Interviewer: The target is dTTP/UTP pyrophosphatase, with the sequence: MNKPIILASASPRRRELLRQGGLSFKTAPAHVDERILDGERPETYAARLAQDKSRGAAKRLSSGIIIAADTIVVIESKILGKPADAPDAERMLGMLSGNMHRVITGLAVMDVGTGKMLTRTAITKVWFRSLSREQIASYVKGGEPLDKAGAYGIQGKGALLVEKIDGCYFNVVGLPLVLLSEMLNEFKVRLM

The starting minibinder is: MSSKKTIVEVEDEDGNIYRFVFEEDGTISEVTVFYKDGTLDTYNKNATPEEALDLAREHGLIR

This is the structural model for those sequences.
């Protein structure tokens, strides 16, 4: 009997990416405390939140393989979360404009029955083109930024913001599929 | 007896840092590998890779 696959995320982008990988799965989003611990490095923070989401979802399950992820935007050691409002989104985009930042995803895979858990991180460098205030305002007005870390998504109109990347594109979207595939093999779940 | 877990960090030959979390009974409950590129892997429960166990043995942390 195959164990059910559970995506512990409400993200439509992660659902679509995982569906493209050919898995049948259920969703079970978990809410976690997103506070950054004193002295915590960004990659450790992303990994911890992915683990916490896995553990949170597991509490309501007797079996299954849980996939959880947390994606953050980091510029000059600062973690950029989701913007609070349009002015905050414009502030974040101003920081990113003409600069390199990192997109870091913590990715956790957990077998509920055994408690086995593997957590890994992916890092992609992203370069923004230089943006005018008017370009930033136009992008924010479209509404895309408000539910995304760093106030942007590389898909949609956000494709016009990114000059180049170094690393996995799917990591920037929110679910690094090759890394996930490798992790799932350790749980006898094959995407390919 | 202390209820606290013991944390030991060791470096492998490539400069990666392995952080072992030991339970009071000496079993490994978690291993985190910090890579030079800033990424990390964490293994909990029965997920510990053999290379981490080998490194722990080399440093006298197990067996």
């Amino acid at each position: 009997m195959n164990k059910p696959i559970i995506l512990a995320s409400a993200s439509p982008r992660r659902r679509e990416l995982l569906r493209q990988g050919g898995l049948s799965f259920k969703t079970a989003p978990a809410h976690v405390d997103e506070r950054i611990l004193d002295g915590e490095r960004p990659e450790t923070y992303a990994a911890r939140l992915a683990q916490d989401k896995s553990r949170g979802a597991a509490k309501r399950l007797s079996s299954g393989i849980i996939i959880a992820a947390d994606t953050i935007v980091v510029i000059e050691s600062k973690i950029l979360g989701k913007p609070a409002d349009a002015p905050d989104a414009e502030r974040m985009l101003g920081m990113l404009s003409g600069n390199m930042h990192r997109v870091i995803t913590g990715l956790a895979v957990m077998d509920v029955g055994t408690g086995k858990m593997l957590t890994r991180t992916a890092i992609t460098k992203v370069w923004f083109r230089s943006l005018s205030r008017e370009q930033i305002a136009s992008y924010v007005k479209g509404g895309e930024p408000l539910d995304k870390a760093g106030a942007y998504g590389i898909q949609g109109k956000g494709a016009l913001l990114v000059e180049k990347i170094d690393g996995c594109y799917f990591n920037v979207v929110g679910l690094p599929l090759v890394l996930l595939s490798e992790m799932l093999n350790e749980f006898k779940v094959r995407l390919m | 007896m202390s209820s606290k877990k013991t944390i030991v960090e060791v470096e492998d030959e490539d400069g990666n840092i392995y952080r072992f979390v030991f339970e009071e009974d000496g079993t490994i409950s978690e291993v985190t590998v910090f890579y030079k590129d800033g990424t990390l892997d964490t293994y909990n429960k029965n997920a510990t890779p053999e290379e981490a166990l080998d490194l722990a043995r080399e440093h006298g942390l197990i067996r």

Designer: All structures and changes in binding here are computed predictions, not measurements.

Interviewer: What does L40D do in the binder?

Designer: L40, on the binder's fourth strand, rests against target E43, T44 and T121, and its backbone hydrogen-bonds to T121. With aspartate, predicted affinity falls sharply, and no reliable bound arrangement emerges. A short, charged side chain probably gives up nonpolar contact while repelling E43. The starting design remains the baseline.

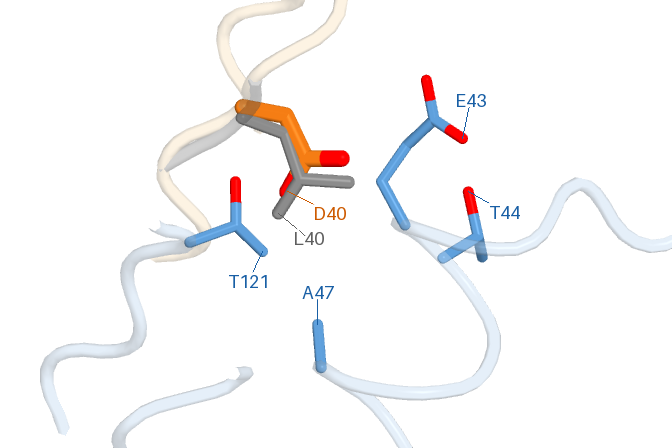
Binder substitution L40D is overlaid on the baseline pose, with the old side chain gray, the new one orange, and target E43, T44 and T121 blue. Dashes in these pictures mark polar contacts in a single prediction; a bond that most other predictions lack is treated as absent in the text.

Interviewer: And K45L?

Designer: K45 lies in a binder loop, touching target G115. The modelled interaction gets much weaker, and the binder's placement becomes uncertain. Leucine may suit an exposed loop less well than lysine, but the glycine contact hardly explains so large an effect.

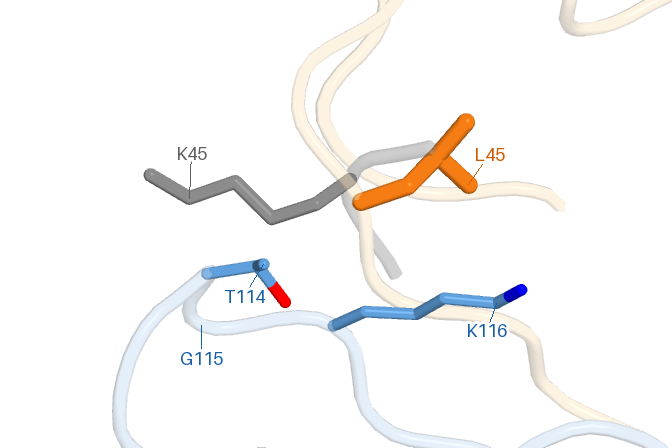
Binder substitution K45L is shown with target T114, G115 and K116.

Interviewer: What about Y43L, back on the strand?

Designer: The binder's tyrosine leans on target L118. Leucine is computed to be highly unfavorable, leaving no convincing complex. Being hydrophobic is apparently not enough here, and the ring's reach or flat face may matter.

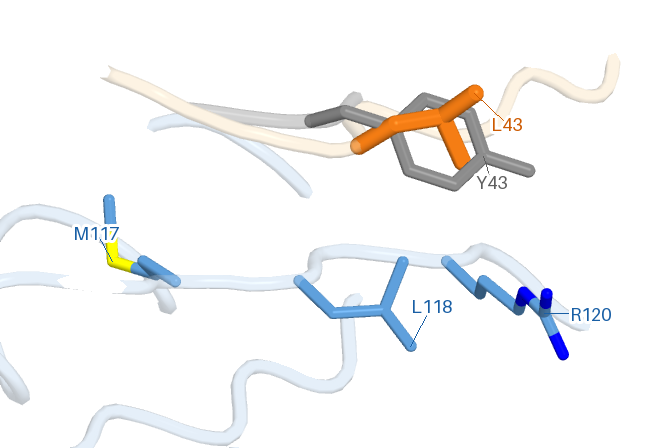
Binder substitution Y43L is overlaid on the baseline pose beside target M117, L118 and R120.

Interviewer: How does N44Y fare?

Designer: Binder N44 touches target M117, and their backbones share a hydrogen bond. Predicted affinity falls. Tyrosine keeps both interactions, but elsewhere binder A47 loses contact with target K116 while binder L40 gains contact with target A47. The larger side chain may nudge the binder into a poorer fit.

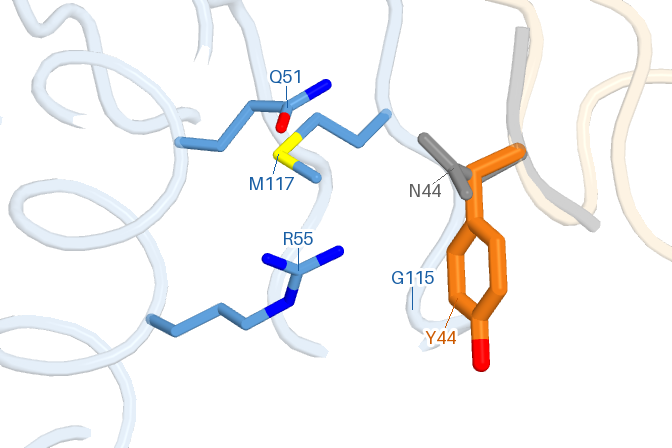
Binder substitution N44Y is shown with target Q51, R55, G115 and M117.

Interviewer: And N44W, at the same position?

Designer: This replaces the same asparagine against target M117, and it is predicted to be very harmful. The binder has no dependable position on the target. Together with the tyrosine variant, this suggests that bulky rings fit poorly here.

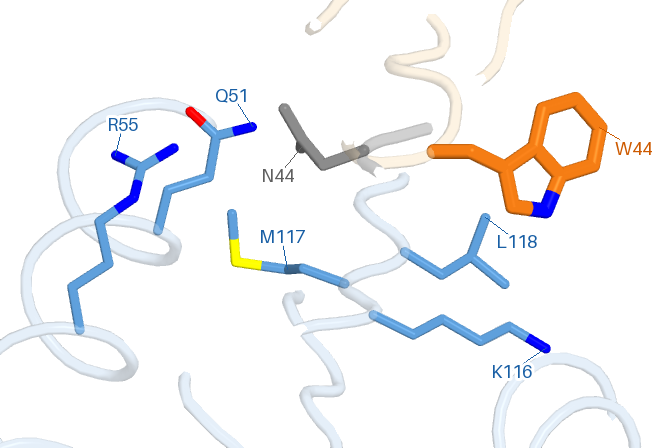
Binder substitution N44W appears with target Q51, R55 and M117.

Interviewer: What happens with T42R?

Designer: Binder T42 meets target T119 through a hydrogen bond between backbones. Arginine makes the modelled interaction far weaker, with no trustworthy contacts to inspect. A long, charged side chain may be hard to accommodate where the strands pair.

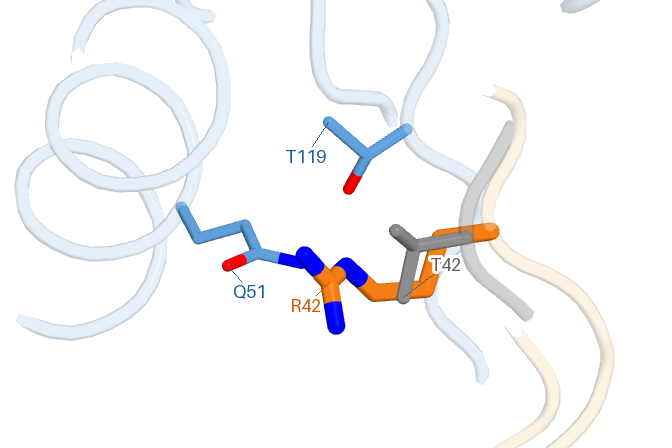
Binder substitution T42R is overlaid on the baseline pose near target Q51 and T119.

Interviewer: What does the A47D variant show?

Designer: The binder's A47 sits in the loop, against target K116. Predicted affinity drops steeply, and the binding mode is unresolved. Aspartate might look like a partner for that lysine, but the cost of stripping water from its charge could outweigh any attraction.

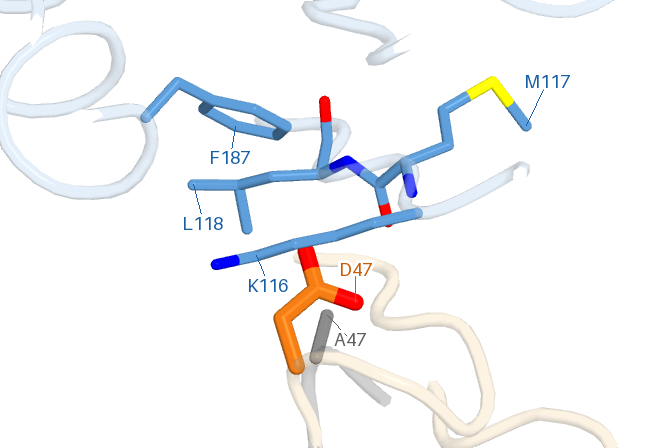
Binder substitution A47D is overlaid on the baseline pose with target K116, L118 and F187.

Interviewer: Returning to binder position 40, what about L40Y?

Designer: Leucine there bridges E43 and T44 on a target helix and T121 on a target strand. Tyrosine is computed to be strongly unfavorable, and no credible complex forms. Its long, rigid ring may not fit the space that leucine fills.

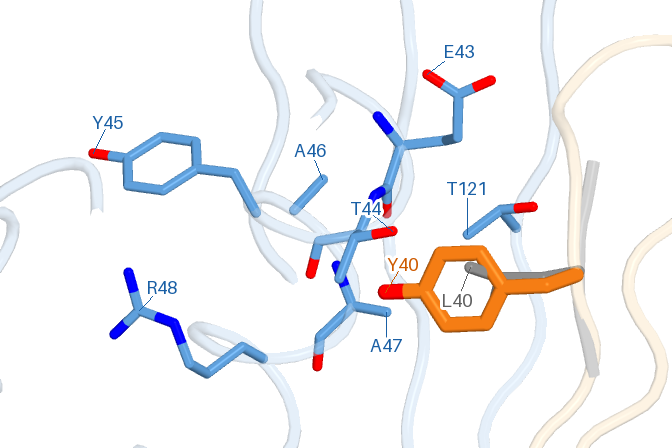
Binder substitution L40Y is overlaid on the baseline pose among target E43, T44, A47 and T121.

Interviewer: And L40H?

Designer: The same leucine contacts with target E43, T44 and T121 are at stake. The modelled interaction weakens greatly, leaving the binder's position in doubt. Histidine is smaller than tyrosine, but as a flat, polar ring it probably mimics leucine poorly too.

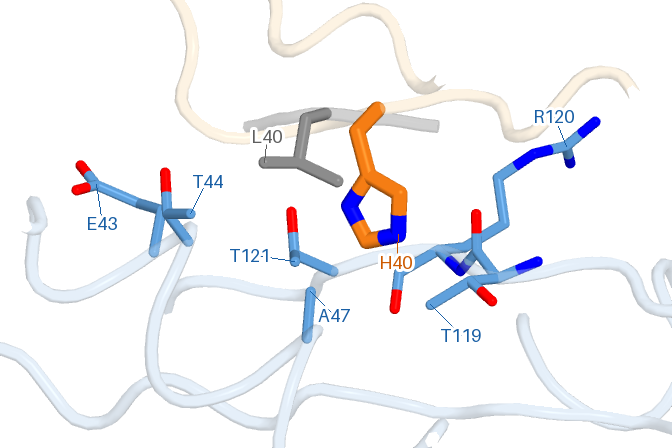
Binder substitution L40H is shown with target E43, T44, A47 and T121.

Interviewer: How about L40R?

Designer: Among the leucine's target neighbors is the acidic E43, a possible partner for arginine. The substitution is predicted to be very harmful, and it yields no settled arrangement. With acidic, basic and aromatic replacements all faring badly, the site seems to prefer a compact aliphatic group. The baseline is still the starting design.

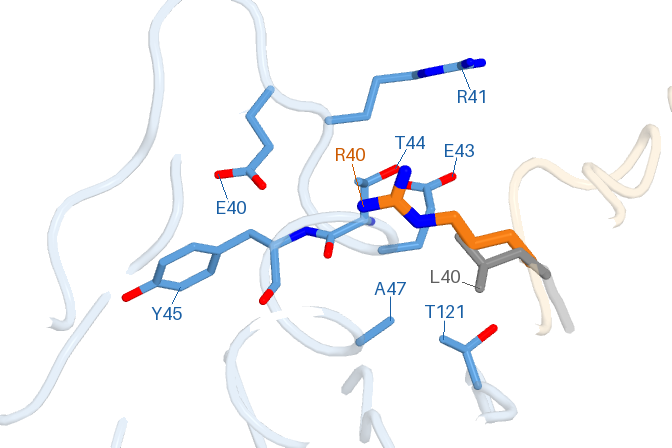
Binder substitution L40R is overlaid on the baseline pose near target E40, E43, T44 and T121.

Interviewer: What does T48I do?

Designer: T48 is a binder loop residue with no consistent target contact. Predicted affinity rises, and this variant becomes the baseline. Isoleucine makes no consistent contact either, but binder N44 gains hydrogen bonds to the backbone of target G115 and M117, and binder N46 takes over from K45 against G115. The effect is probably indirect, through a change in how the loop sits.

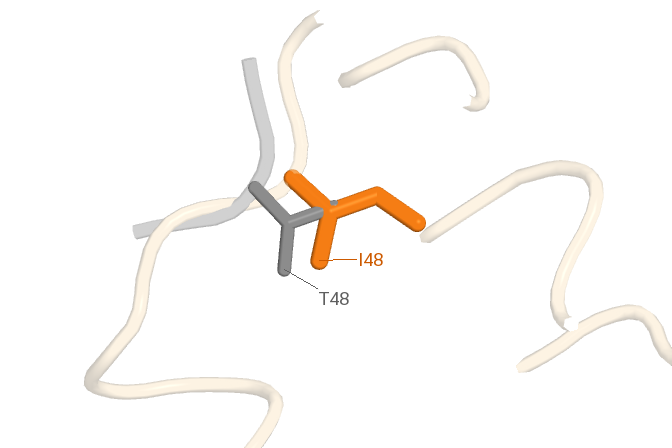
Binder substitution T48I is shown, with no target residue near enough to draw.

Interviewer: On that baseline, what about T39P?

Designer: Binder T39, on the fourth strand, lies against target I123. The modelled interaction gets much weaker. Proline only grazes target T121 and I123. Its ring restricts the backbone, which may distort the strand just beside binder L40.

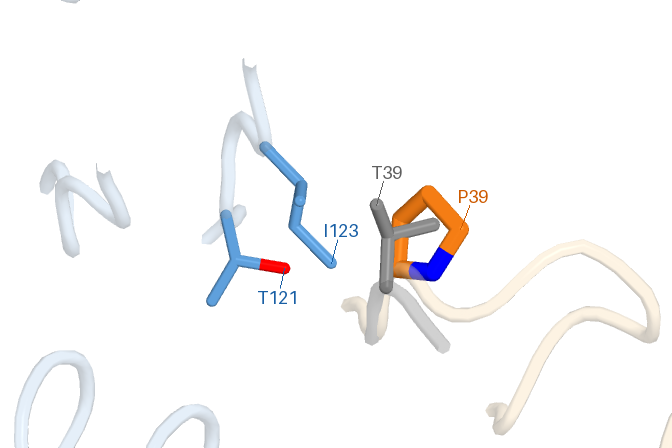
Binder substitution T39P is shown with target T121 and I123.

Interviewer: And Y43E?

Designer: This swaps the binder ring resting on target L118 for an acid. Predicted affinity plunges, and the binder cannot be placed with confidence. A charge is a poor neighbor for leucine, and as with Y43L, losing the aromatic surface is a likely cause.

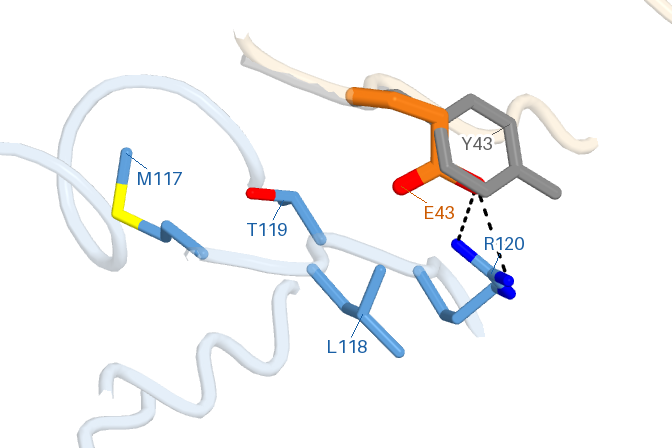
Binder substitution Y43E appears with target M117, L118, T119 and R120.

Interviewer: How does D41R turn out?

Designer: Binder D41 lies against target R120 and forms a salt bridge with it. Reversing the charge is computed to be highly unfavorable, with no clear bound structure. The substitution presumably turns an attraction into repulsion between arginines.

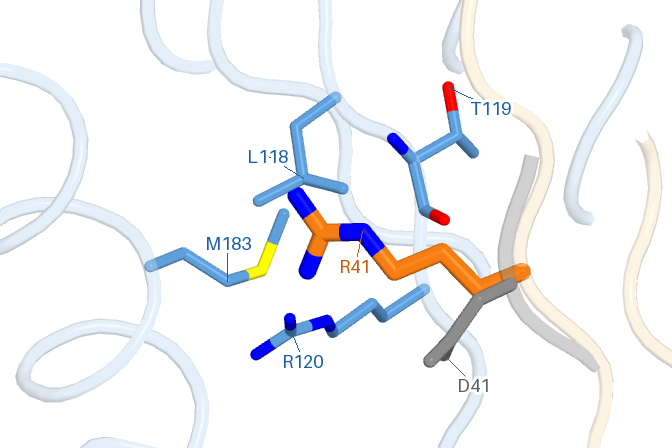
Binder substitution D41R is overlaid on the baseline pose beside target L118, R120 and M183.

Interviewer: What about T42I?

Designer: Binder T42 offers only its backbone hydrogen bond to target T119. The modelled interaction gets stronger, so T42I joins T48I in the baseline. Isoleucine keeps that bond and also nestles against T119. Like threonine, it branches close to the backbone, which suits a strand, and it probably adds useful nonpolar surface without arginine's length or charge.

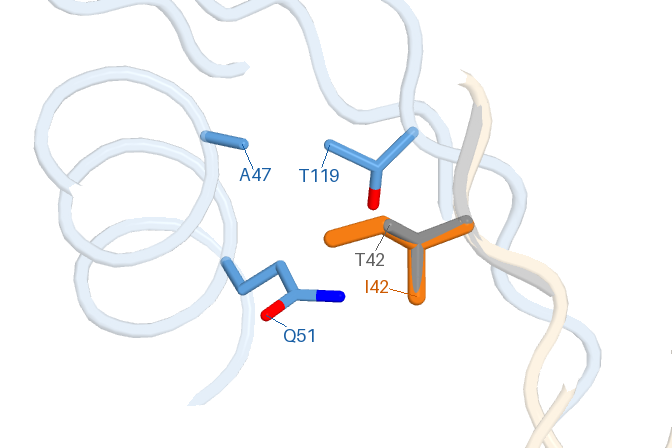
Binder substitution T42I is shown with target A47, Q51 and T119.

Interviewer: And D41W?

Designer: Tryptophan replaces the binder aspartate paired with target R120. It is predicted to be very harmful, so the baseline stands. No reliable complex emerges. Tryptophan can stack on arginine, but both variants at this position suggest that the small acid and its salt bridge are hard to replace.

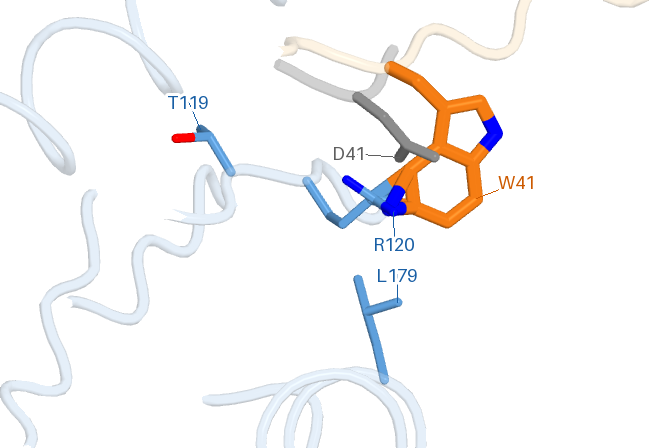
Binder substitution D41W is shown with target T119, R120 and L179.

Interviewer: Which design comes out best overall?

Designer: The one carrying T42I and T48I. Its interface is confidently modelled, and its predicted affinity is far above that of the starting design. Its sequence is: MSSKKTIVEVEDEDGNIYRFVFEEDGTISEVTVFYKDGTLDIYNKNAIPEEALDLAREHGLIR

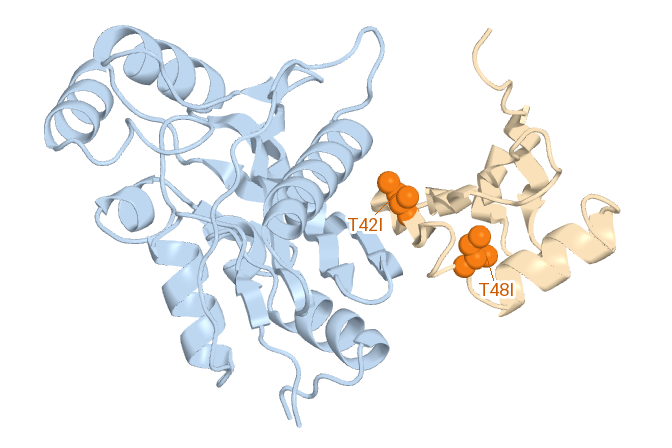
The final complex shows the target in pale blue and the binder in pale orange, with the T42I and T48I side chains as orange spheres.

Interviewer: So what does this target want from a binder?

Designer: The predictions favor a binder strand paired with the target's strand, with the backbone at binder positions 40, 42 and 44 hydrogen-bonded to target T121, T119 and M117, respectively.

Along that binder strand, they favor threonine at 39 against target I123, leucine at 40 between target E43, T44 and T121, and aspartate at 41 opposite target R120. Position 42 does best with a branched, nonpolar isoleucine on target T119, and 43 with an aromatic tyrosine on target L118. At 44, a small, polar asparagine can bond to the backbone of target G115 and M117.

In the binder's loop, N46 meets target G115 and K116, and a small alanine at 47 also touches K116. Isoleucine at 48 appears to help indirectly, so residues just outside the interface deserve attention too.

The predictions argue against proline at binder position 39, charges or rings at 40, losing the acid at 41, arginine at 42, losing the ring at 43, bulky aromatics at 44, leucine at 45 and aspartate at 47. As L40R and A47D suggest, an opposite charge nearby on the target is not reason enough to replace a nonpolar contact with a charged one.